The target was holo-[acyl-carrier-protein] synthase from Mycobacteriales: MNRVGIDIAEVARVEESLALFGPRFTTRVFTSREIDDCAGDARRLTARWAAKEAAVKALRLGPDVPTPPREAEVVGTPHGPELRLHGGLAAHARRQGWIRAELSLTHTDASAAAVVLAELAEPDPGR

The starting binder was a nanobody (VHH), numbered sequentially along its chain: EVQLVESGGGLVQAGGSLRLSCVASGINIKYDTLAWYRQPPGNERDWVATIKGGTLYYADSVKGRFTVSRDNAKNTLYLQMNSLEPEDTATYYCWDHFMDIWGQGTLVTVSS

Predicted structure:
Amino acid sequence: MNRVGIDIAEVARVEESLALFGPRFTTRVFTSREIDDCAGDARRLTARWAAKEAAVKALRLGPDVPTPPREAEVVGTPHGPELRLHGGLAAHARRQGWIRAELSLTHTDASAAAVVLAELAEPDPGR
Amino acid sequence: EVQLVESGGGLVQAGGSLRLSCVASGINIKYDTLAWYRQPPGNERDWVATIKGGTLYYADSVKGRFTVSRDNAKNTLYLQMNSLEPEDTATYYCWDHFMDIWGQGTLVTVSS
Repeated sequence: MNRVGIDIAEVARVEESLALFGPRFTTRVFTSREIDDCAGDARRLTARWAAKEAAVKALRLGPDVPTPPREAEVVGTPHGPELRLHGGLAAHARRQGWIRAELSLTHTDASAAAVVLAELAEPDPGR
Repeated sequence: EVQLVESGGGLVQAGGSLRLSCVASGINIKYDTLAWYRQPPGNERDWVATIKGGTLYYADSVKGRFTVSRDNAKNTLYLQMNSLEPEDTATYYCWDHFMDIWGQGTLVTVSS
């Protein structure tokens, strides 16, 4: 069984927050690894934000559940960005039976988008 | 400085009404997912209401009595609480998803 989340985000919003608050904004929303991987590029940061939103959508959590952005981390690798879940979001994924999650990102000068595709274990019908 | 500041709490009789405000400073909340939570004395924090895009969500216990809204010009989230009951007694907190910040809370006490 698969679940999908998709999000599109505006670079200008991240640019505004960077201009007003700098590290006070980025350290609250992004991990140090995400900040380093983006090297100050607002378009790349916006793609990470979109990925966090896409991951939350794929988790299908109700409106009652807080979703701290740092718990959905995007890690750069030689083979592209990968999604890592932590804390409460990781616990939700485990309870749902998430086996793996795939991530794809893209951006323009104005917008960024992310898609998360999660594969879930099938429930055991004989139990 | 990025802050959310709740206000409007106080002592009110059962059946009464209060309007809580959550004023944001240092951020623009126009497009954010925003929520109200409450913590009754000696209990865990409970979800009350969320505004996400154009959609409003409410806990079953407050549906029909509470209304969440947002005034973008004042950068303020509101919670209108009507037909208050003693079980609504709690410290009320607002939360901004985008910045992952909480206010310090405002106490609401509903007397019988």

All structures and outcomes here were computational predictions, not laboratory measurements.

## Mutant 1: positions 98 and 101

Two CDR3 residues were changed: F to L at position 98 and I to E at position 101. F98 had rested against target R13, F25 and W49, and I101 against target R28. The mutant was predicted to bind less avidly than the starting design, which remained the current lead. It could not be placed reliably on the target, so neither mutation could be singled out.

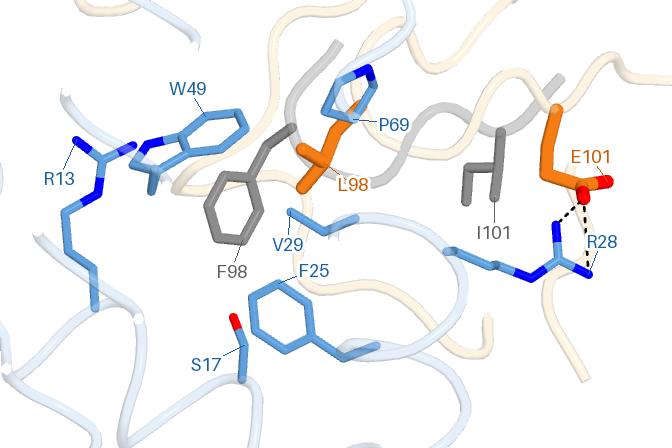
F to L at position 98 and I to E at position 101 near target F25, R28 and W49, with old side chains gray, new ones orange and target residues blue. Throughout, dashed lines are the polar contacts of just the one model drawn; the text counts only contacts that most of the models share.

## Mutant 2: positions 97 and 98

This mutant combined H to R at position 97 with F to L at position 98. H97, also in CDR3, had touched target W49 and hydrogen-bonded to E53 and T67, while F98 lay against R13, F25 and W49. In the model, the pair left the binder far better at binding, and both mutations were carried forward.

R97 formed a salt bridge with E53, on a target helix, and retained hydrogen bonds to T67, including its backbone. L98 settled against target V29 and W49. The new charge pair plausibly outweighed the loss of binder D32's salt bridge to target R13 and I101's contact with target R28, although the mutations' shares were unresolved.

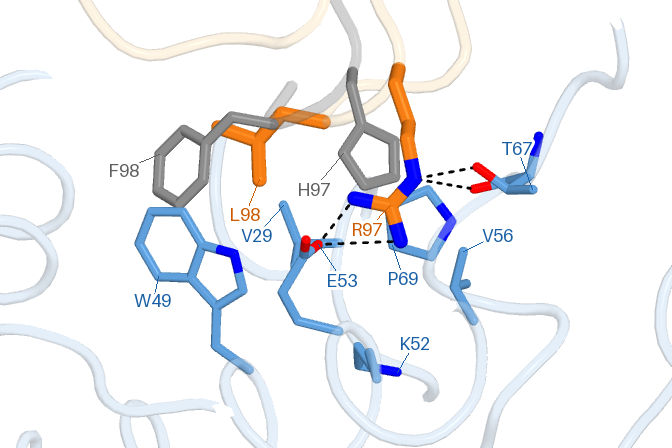
H to R at position 97 and F to L at position 98 near target V29, W49, E53 and T67.

## Mutant 3: position 27

The mutation was I to A at position 27, a CDR1 site that only grazed target F21. The modelled complex was about as tight as the current lead's, and the mutation was not kept. A27 also grazed F21, while binder N28 gained a hydrogen bond to target E16 and I101 regained target R28. The isoleucine had apparently contributed little.

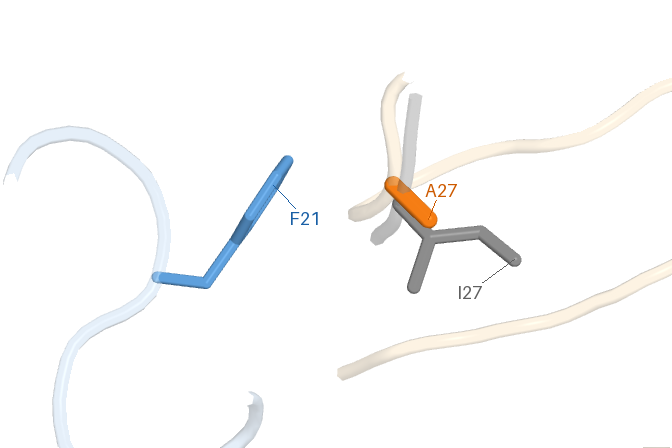
I to A at position 27 beside target F21.

## Mutant 4: positions 98 and 100

L to F at position 98 was paired with D to S at position 100. L98 had contacted target V29 and W49, and D100 target P68. The mutant was expected to bind far less avidly than the current lead. F98 held only W49 and S100 made no stable contact, although binder D32 recovered its salt bridge. Either loss of CDR3 packing could have been responsible.

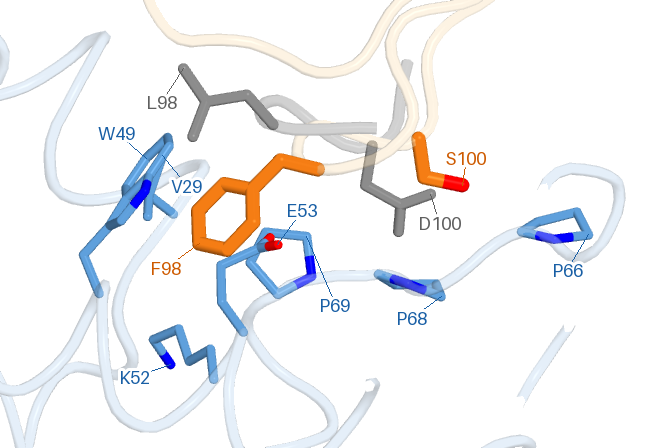
L to F at position 98 and D to S at position 100 near target V29, W49 and P68.

## Mutant 5: positions 28 and 101

The mutations were N to E at position 28, in CDR1, and I to Q at position 101. Binder N28 had brushed target F21, and I101 had brushed target R28. Together they improved predicted binding, and this mutant became the current lead.

Q101 hydrogen-bonded to target R28, whereas binder E28 sat near the like charge of target E16. The hydrogen bond was the more plausible benefit, since an amide can accept one from arginine and isoleucine cannot, but neither mutation was tested alone.

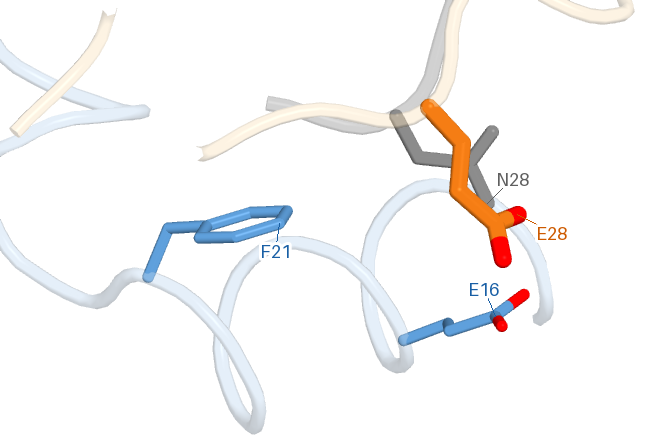
N to E at position 28 near target E16 and F21.

## Mutant 6: positions 57 and 100

Y to L at position 57, in CDR2, accompanied D to G at position 100. Y57 had leaned on P63 and D100 on P68, both in one target loop. The computed complex was much weaker than the current lead's, and its arrangement was uncertain. Losing an aromatic ring against proline or making CDR3 more flexible could each have contributed.

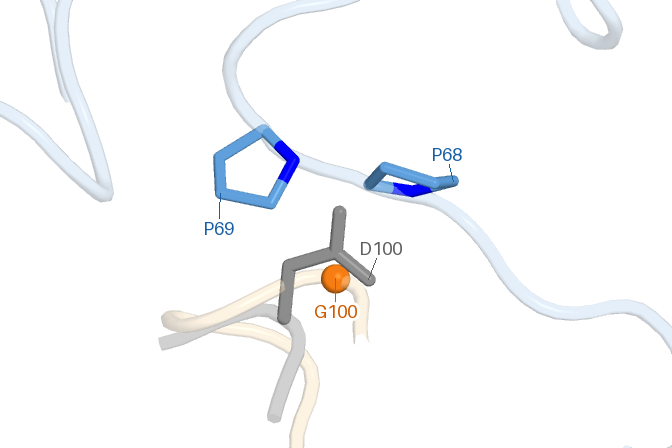
D to G at position 100 near target P68 and P69.

## Mutant 7: position 50

The mutation was T to I at position 50, where the CDR2 threonine had hydrogen-bonded to the backbone of target P63. The mutant was predicted to bind far less avidly than the current lead, and no dependable binding arrangement emerged. Isoleucine is bulkier and lacks a hydroxyl, so it probably forfeited the hydrogen bond and may have crowded the loop.

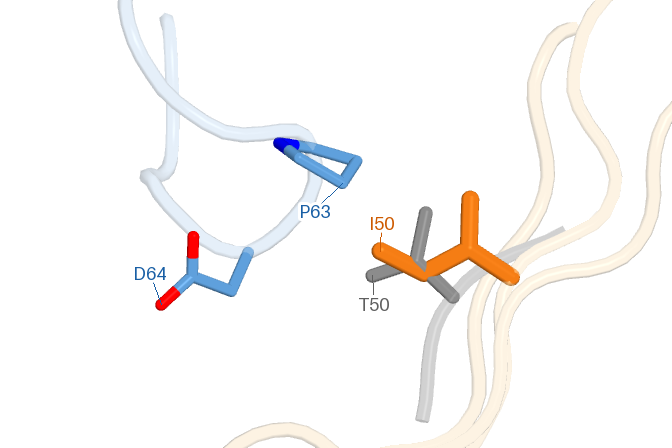
T to I at position 50 near target P63 and D64.

## Mutant 8: position 97

R to H at position 97 restored the original residue in place of the arginine that linked target E53 and T67. In the model, this left the binder much worse at binding, with no well-defined position on the target. The single reversal showed that arginine mattered alongside L98, probably because histidine is shorter and usually uncharged.

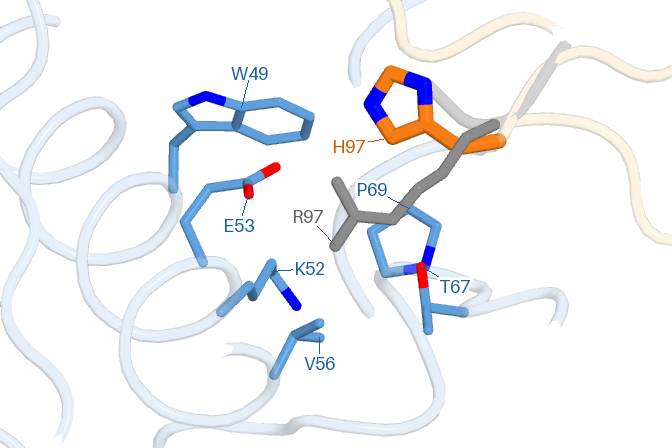
R to H at position 97 near target W49, E53 and T67.

## Mutant 9: position 27

The mutation was I to F at position 27, which still had only marginal contact with target F21. The modelled complex was tighter than the current lead's, and F27 was carried forward. The new ring also only skimmed F21, so direct contact did not explain the gain. Framework V2 now met target R28 and binder T50 pressed against target P63, suggesting a subtle change in how the nanobody sat.

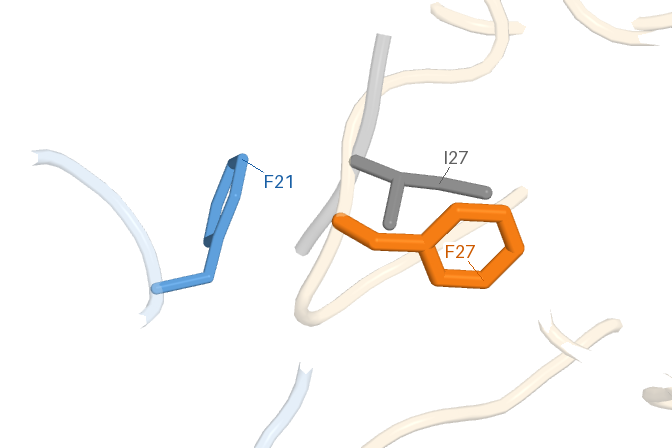
I to F at position 27 beside target F21.

## Mutant 10: positions 97 and 98

R to K at position 97 was combined with L to V at position 98. R97 had engaged target E53 and T67, and L98 now lay among target F25, V29 and W49. The mutant was expected to bind less avidly than the current lead.

K97 preserved the salt bridge and a hydrogen bond to T67, but not the bond to its backbone. V98 no longer reached V29, and binder W95 lost target P68 while W102 gained target P66. Lysine's smaller charged group and valine's shorter reach were both plausible causes.

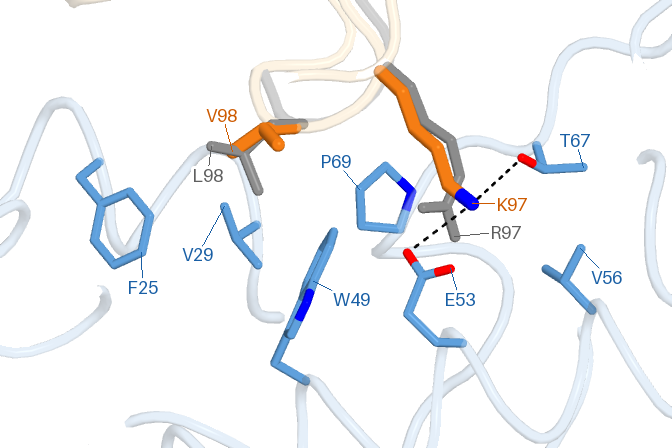
R to K at position 97 and L to V at position 98 near target F25, V29, W49, E53 and T67.

## Mutant 11: position 97

R to S at position 97 replaced the partner of target E53 and T67 with a small polar residue. Predicted binding became far worse. S97 made only glancing contact with target T67, P68 and P69, and binder L98 lost target F25. Serine apparently had neither the length nor the charge to engage E53.

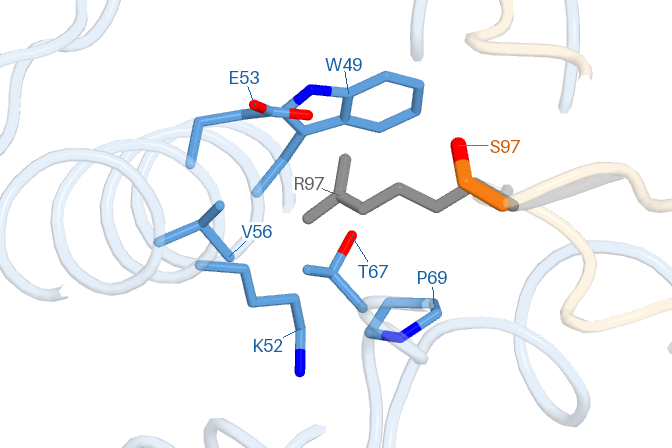
R to S at position 97 near target E53, T67 and P69.

## Mutant 12: positions 50 and 98

The mutations were T to S at position 50 and L to K at position 98. T50 had touched target P63 and hydrogen-bonded to its backbone, and L98 had contacted target F25, V29 and W49. The computed complex was about as tight as the current lead's, and neither mutation was kept.

S50 preserved the hydrogen bond, K98 retained only W49, and binder V2 lost target R28. Serine's hydroxyl seemed sufficient, and lysine's flexible hydrocarbon stem may have partly substituted for leucine.

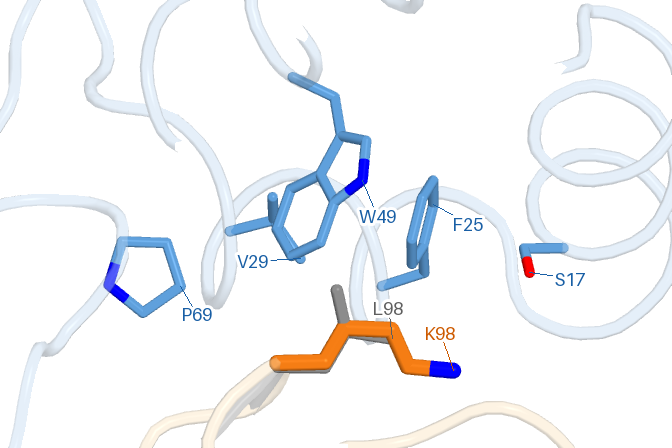
L to K at position 98 near target F25, V29 and W49.

## Mutant 13: position 97

The mutation was R to Q at position 97, the site bonded to target E53 and T67. The mutant was predicted to bind far less avidly than the current lead. Q97 kept a hydrogen bond to T67 but lost the backbone bond and the salt bridge, suggesting that a neutral polar group was not enough.

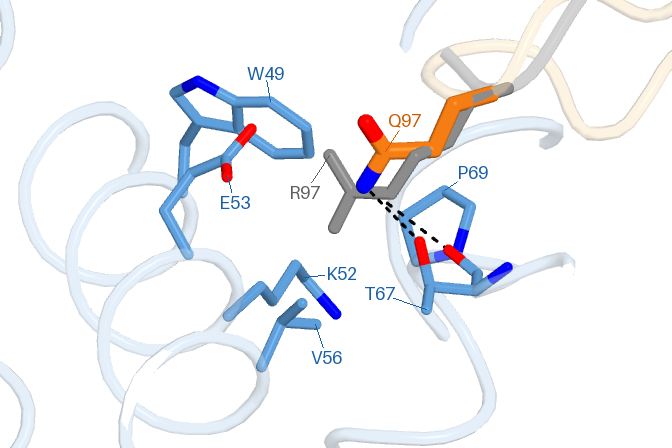
R to Q at position 97 near target E53 and T67.

## Mutant 14: positions 28 and 97

E to I at position 28 was paired with R to Y at position 97. Binder E28 had been close to target E16, and R97 had bridged target E53 and T67. In the model, the pair left the binder much worse at binding, and the complex was poorly defined. Losing the charge at position 97 fitted earlier results, although a contribution from I28 could not be excluded.

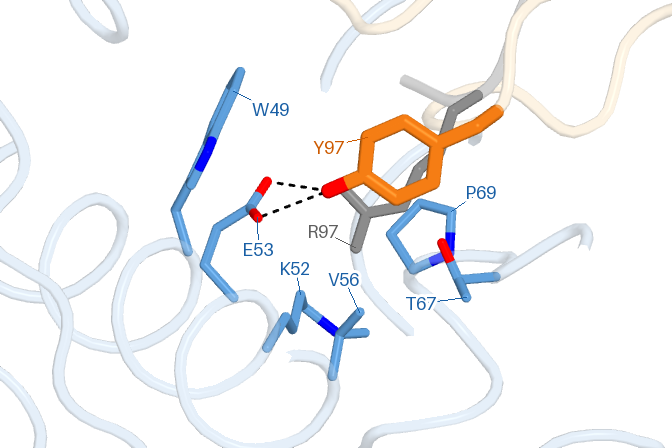
R to Y at position 97 near target W49, E53 and T67.

## Mutant 15: positions 57 and 98

This mutant carried Y to I at position 57 and L to I at position 98. Y57 had rested on target P63, and L98 on target F25, V29 and W49. The modelled complex was far weaker than the current lead's.

I57 still touched P63, but binder T50 lost its hold there, and I98 retained only W49. Because K98 had been tolerated with similarly reduced contact, disruption around P63 was the likelier cause, though this was not isolated.

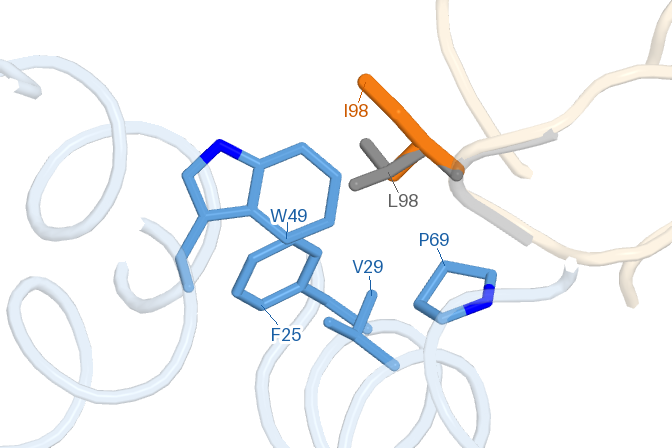
L to I at position 98 near target F25, V29 and W49.

## Mutant 16: position 28

E to S at position 28 replaced the binder's acidic residue near target E16. The mutant was expected to bind about as well as the current lead, which was retained. S28 lay against target F21 and removed the like-charge pairing, so that repulsion had probably cost little.

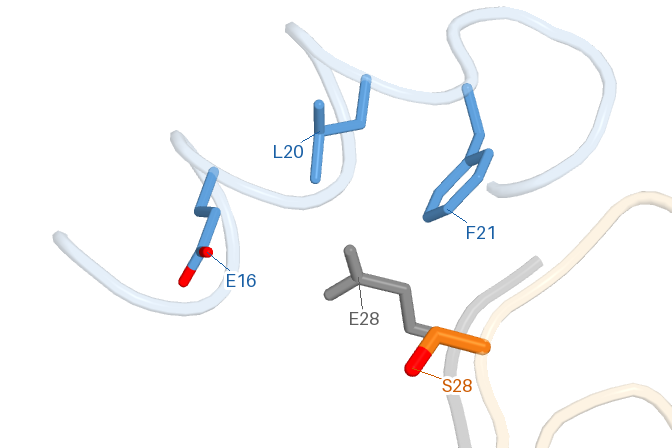
E to S at position 28 near target E16, L20 and F21.

## Mutant 17: position 95

The mutation was W to I at position 95, where the CDR3 tryptophan had covered target P66, T67 and P68. Predicted binding became far worse. I95 made no lasting contact, binder L98 and M99 lost target F25, and T50 no longer pressed on target P63, although binder E28 reached target L20. The broad indole ring probably both supported the proline-rich loop and positioned neighbouring contacts.

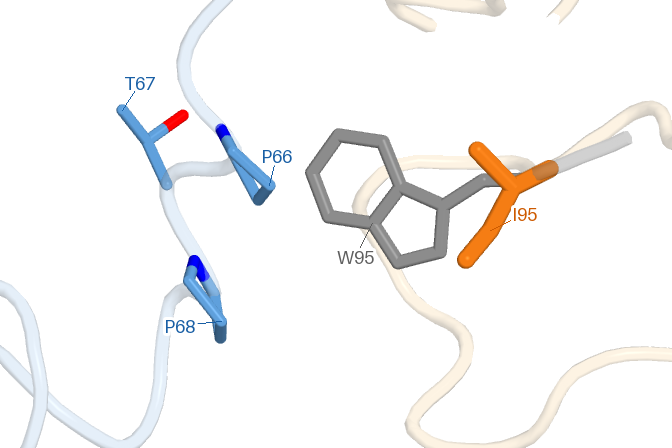
W to I at position 95 near target P66, T67 and P68.

## Mutant 18: positions 26 and 27

G to M at position 26 accompanied F to I at position 27. In CDR1, G26 had lightly touched target F21 and R24, and F27 had skimmed F21. The computed complex was much weaker than the current lead's.

M26 made fuller contact with F21 and R24, while I27 remained marginal. However, binder V2, T50 and W95 lost packing against target R28, P63 and P68, respectively. Undoing the gain from F27 probably contributed, and replacing a flexible glycine may have added to the cost.

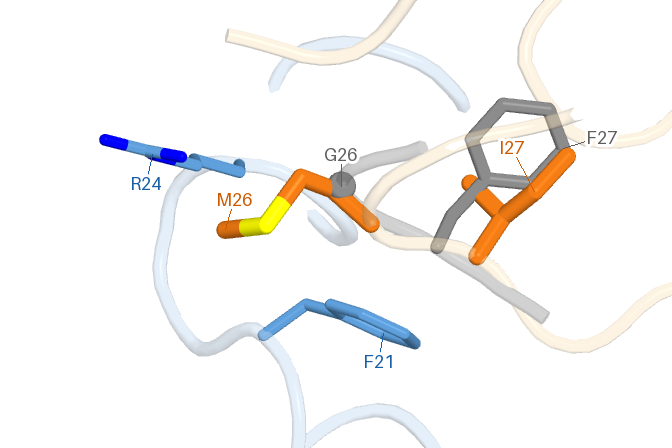
G to M at position 26 and F to I at position 27 near target F21 and R24.

## Final design and interface preferences

The best design was mutant 9, which carried F27, E28, R97, L98 and Q101: EVQLVESGGGLVQAGGSLRLSCVASGFEIKYDTLAWYRQPPGNERDWVATIKGGTLYYADSVKGRFTVSRDNAKNTLYLQMNSLEPEDTATYYCWDRLMDQWGQGTLVTVSS

Its interface was modelled with confidence, and it was predicted to bind far better than the starting nanobody.

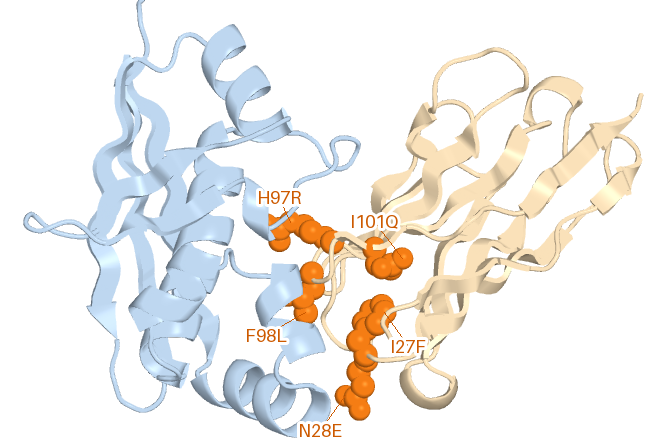
The final complex, with the target pale blue, the binder pale orange and side chains that differ from the start as orange spheres.

The predictions favored arginine at binder position 97, long and charged enough to link target E53 with T67. Every uncharged replacement fared far worse, and lysine, tested only alongside V98, also fell short.

Along the target loop from P63 to P68, they favored a broad aromatic ring at binder position 95 and a small hydroxyl-bearing residue at position 50. Framework Y37 and W47 also hydrogen-bonded to this loop's backbone but were never varied. Y57 and D100 appeared worth retaining, although they were changed only in double mutants.

Against the target helices, leucine at binder position 98 fitted F25, V29 and W49, though lysine was tolerated alongside S50. M99 and Q101 hydrogen-bonded to target R28. In CDR1, phenylalanine was preferred at position 27, apparently for indirect reasons, while position 28 accepted glutamate or serine.

Overall, the predictions argued against removing the charge at position 97, replacing the ring at 95 or the hydroxyl at 50 with an aliphatic side chain, and adding CDR1 contact at the expense of the hold on the target loop.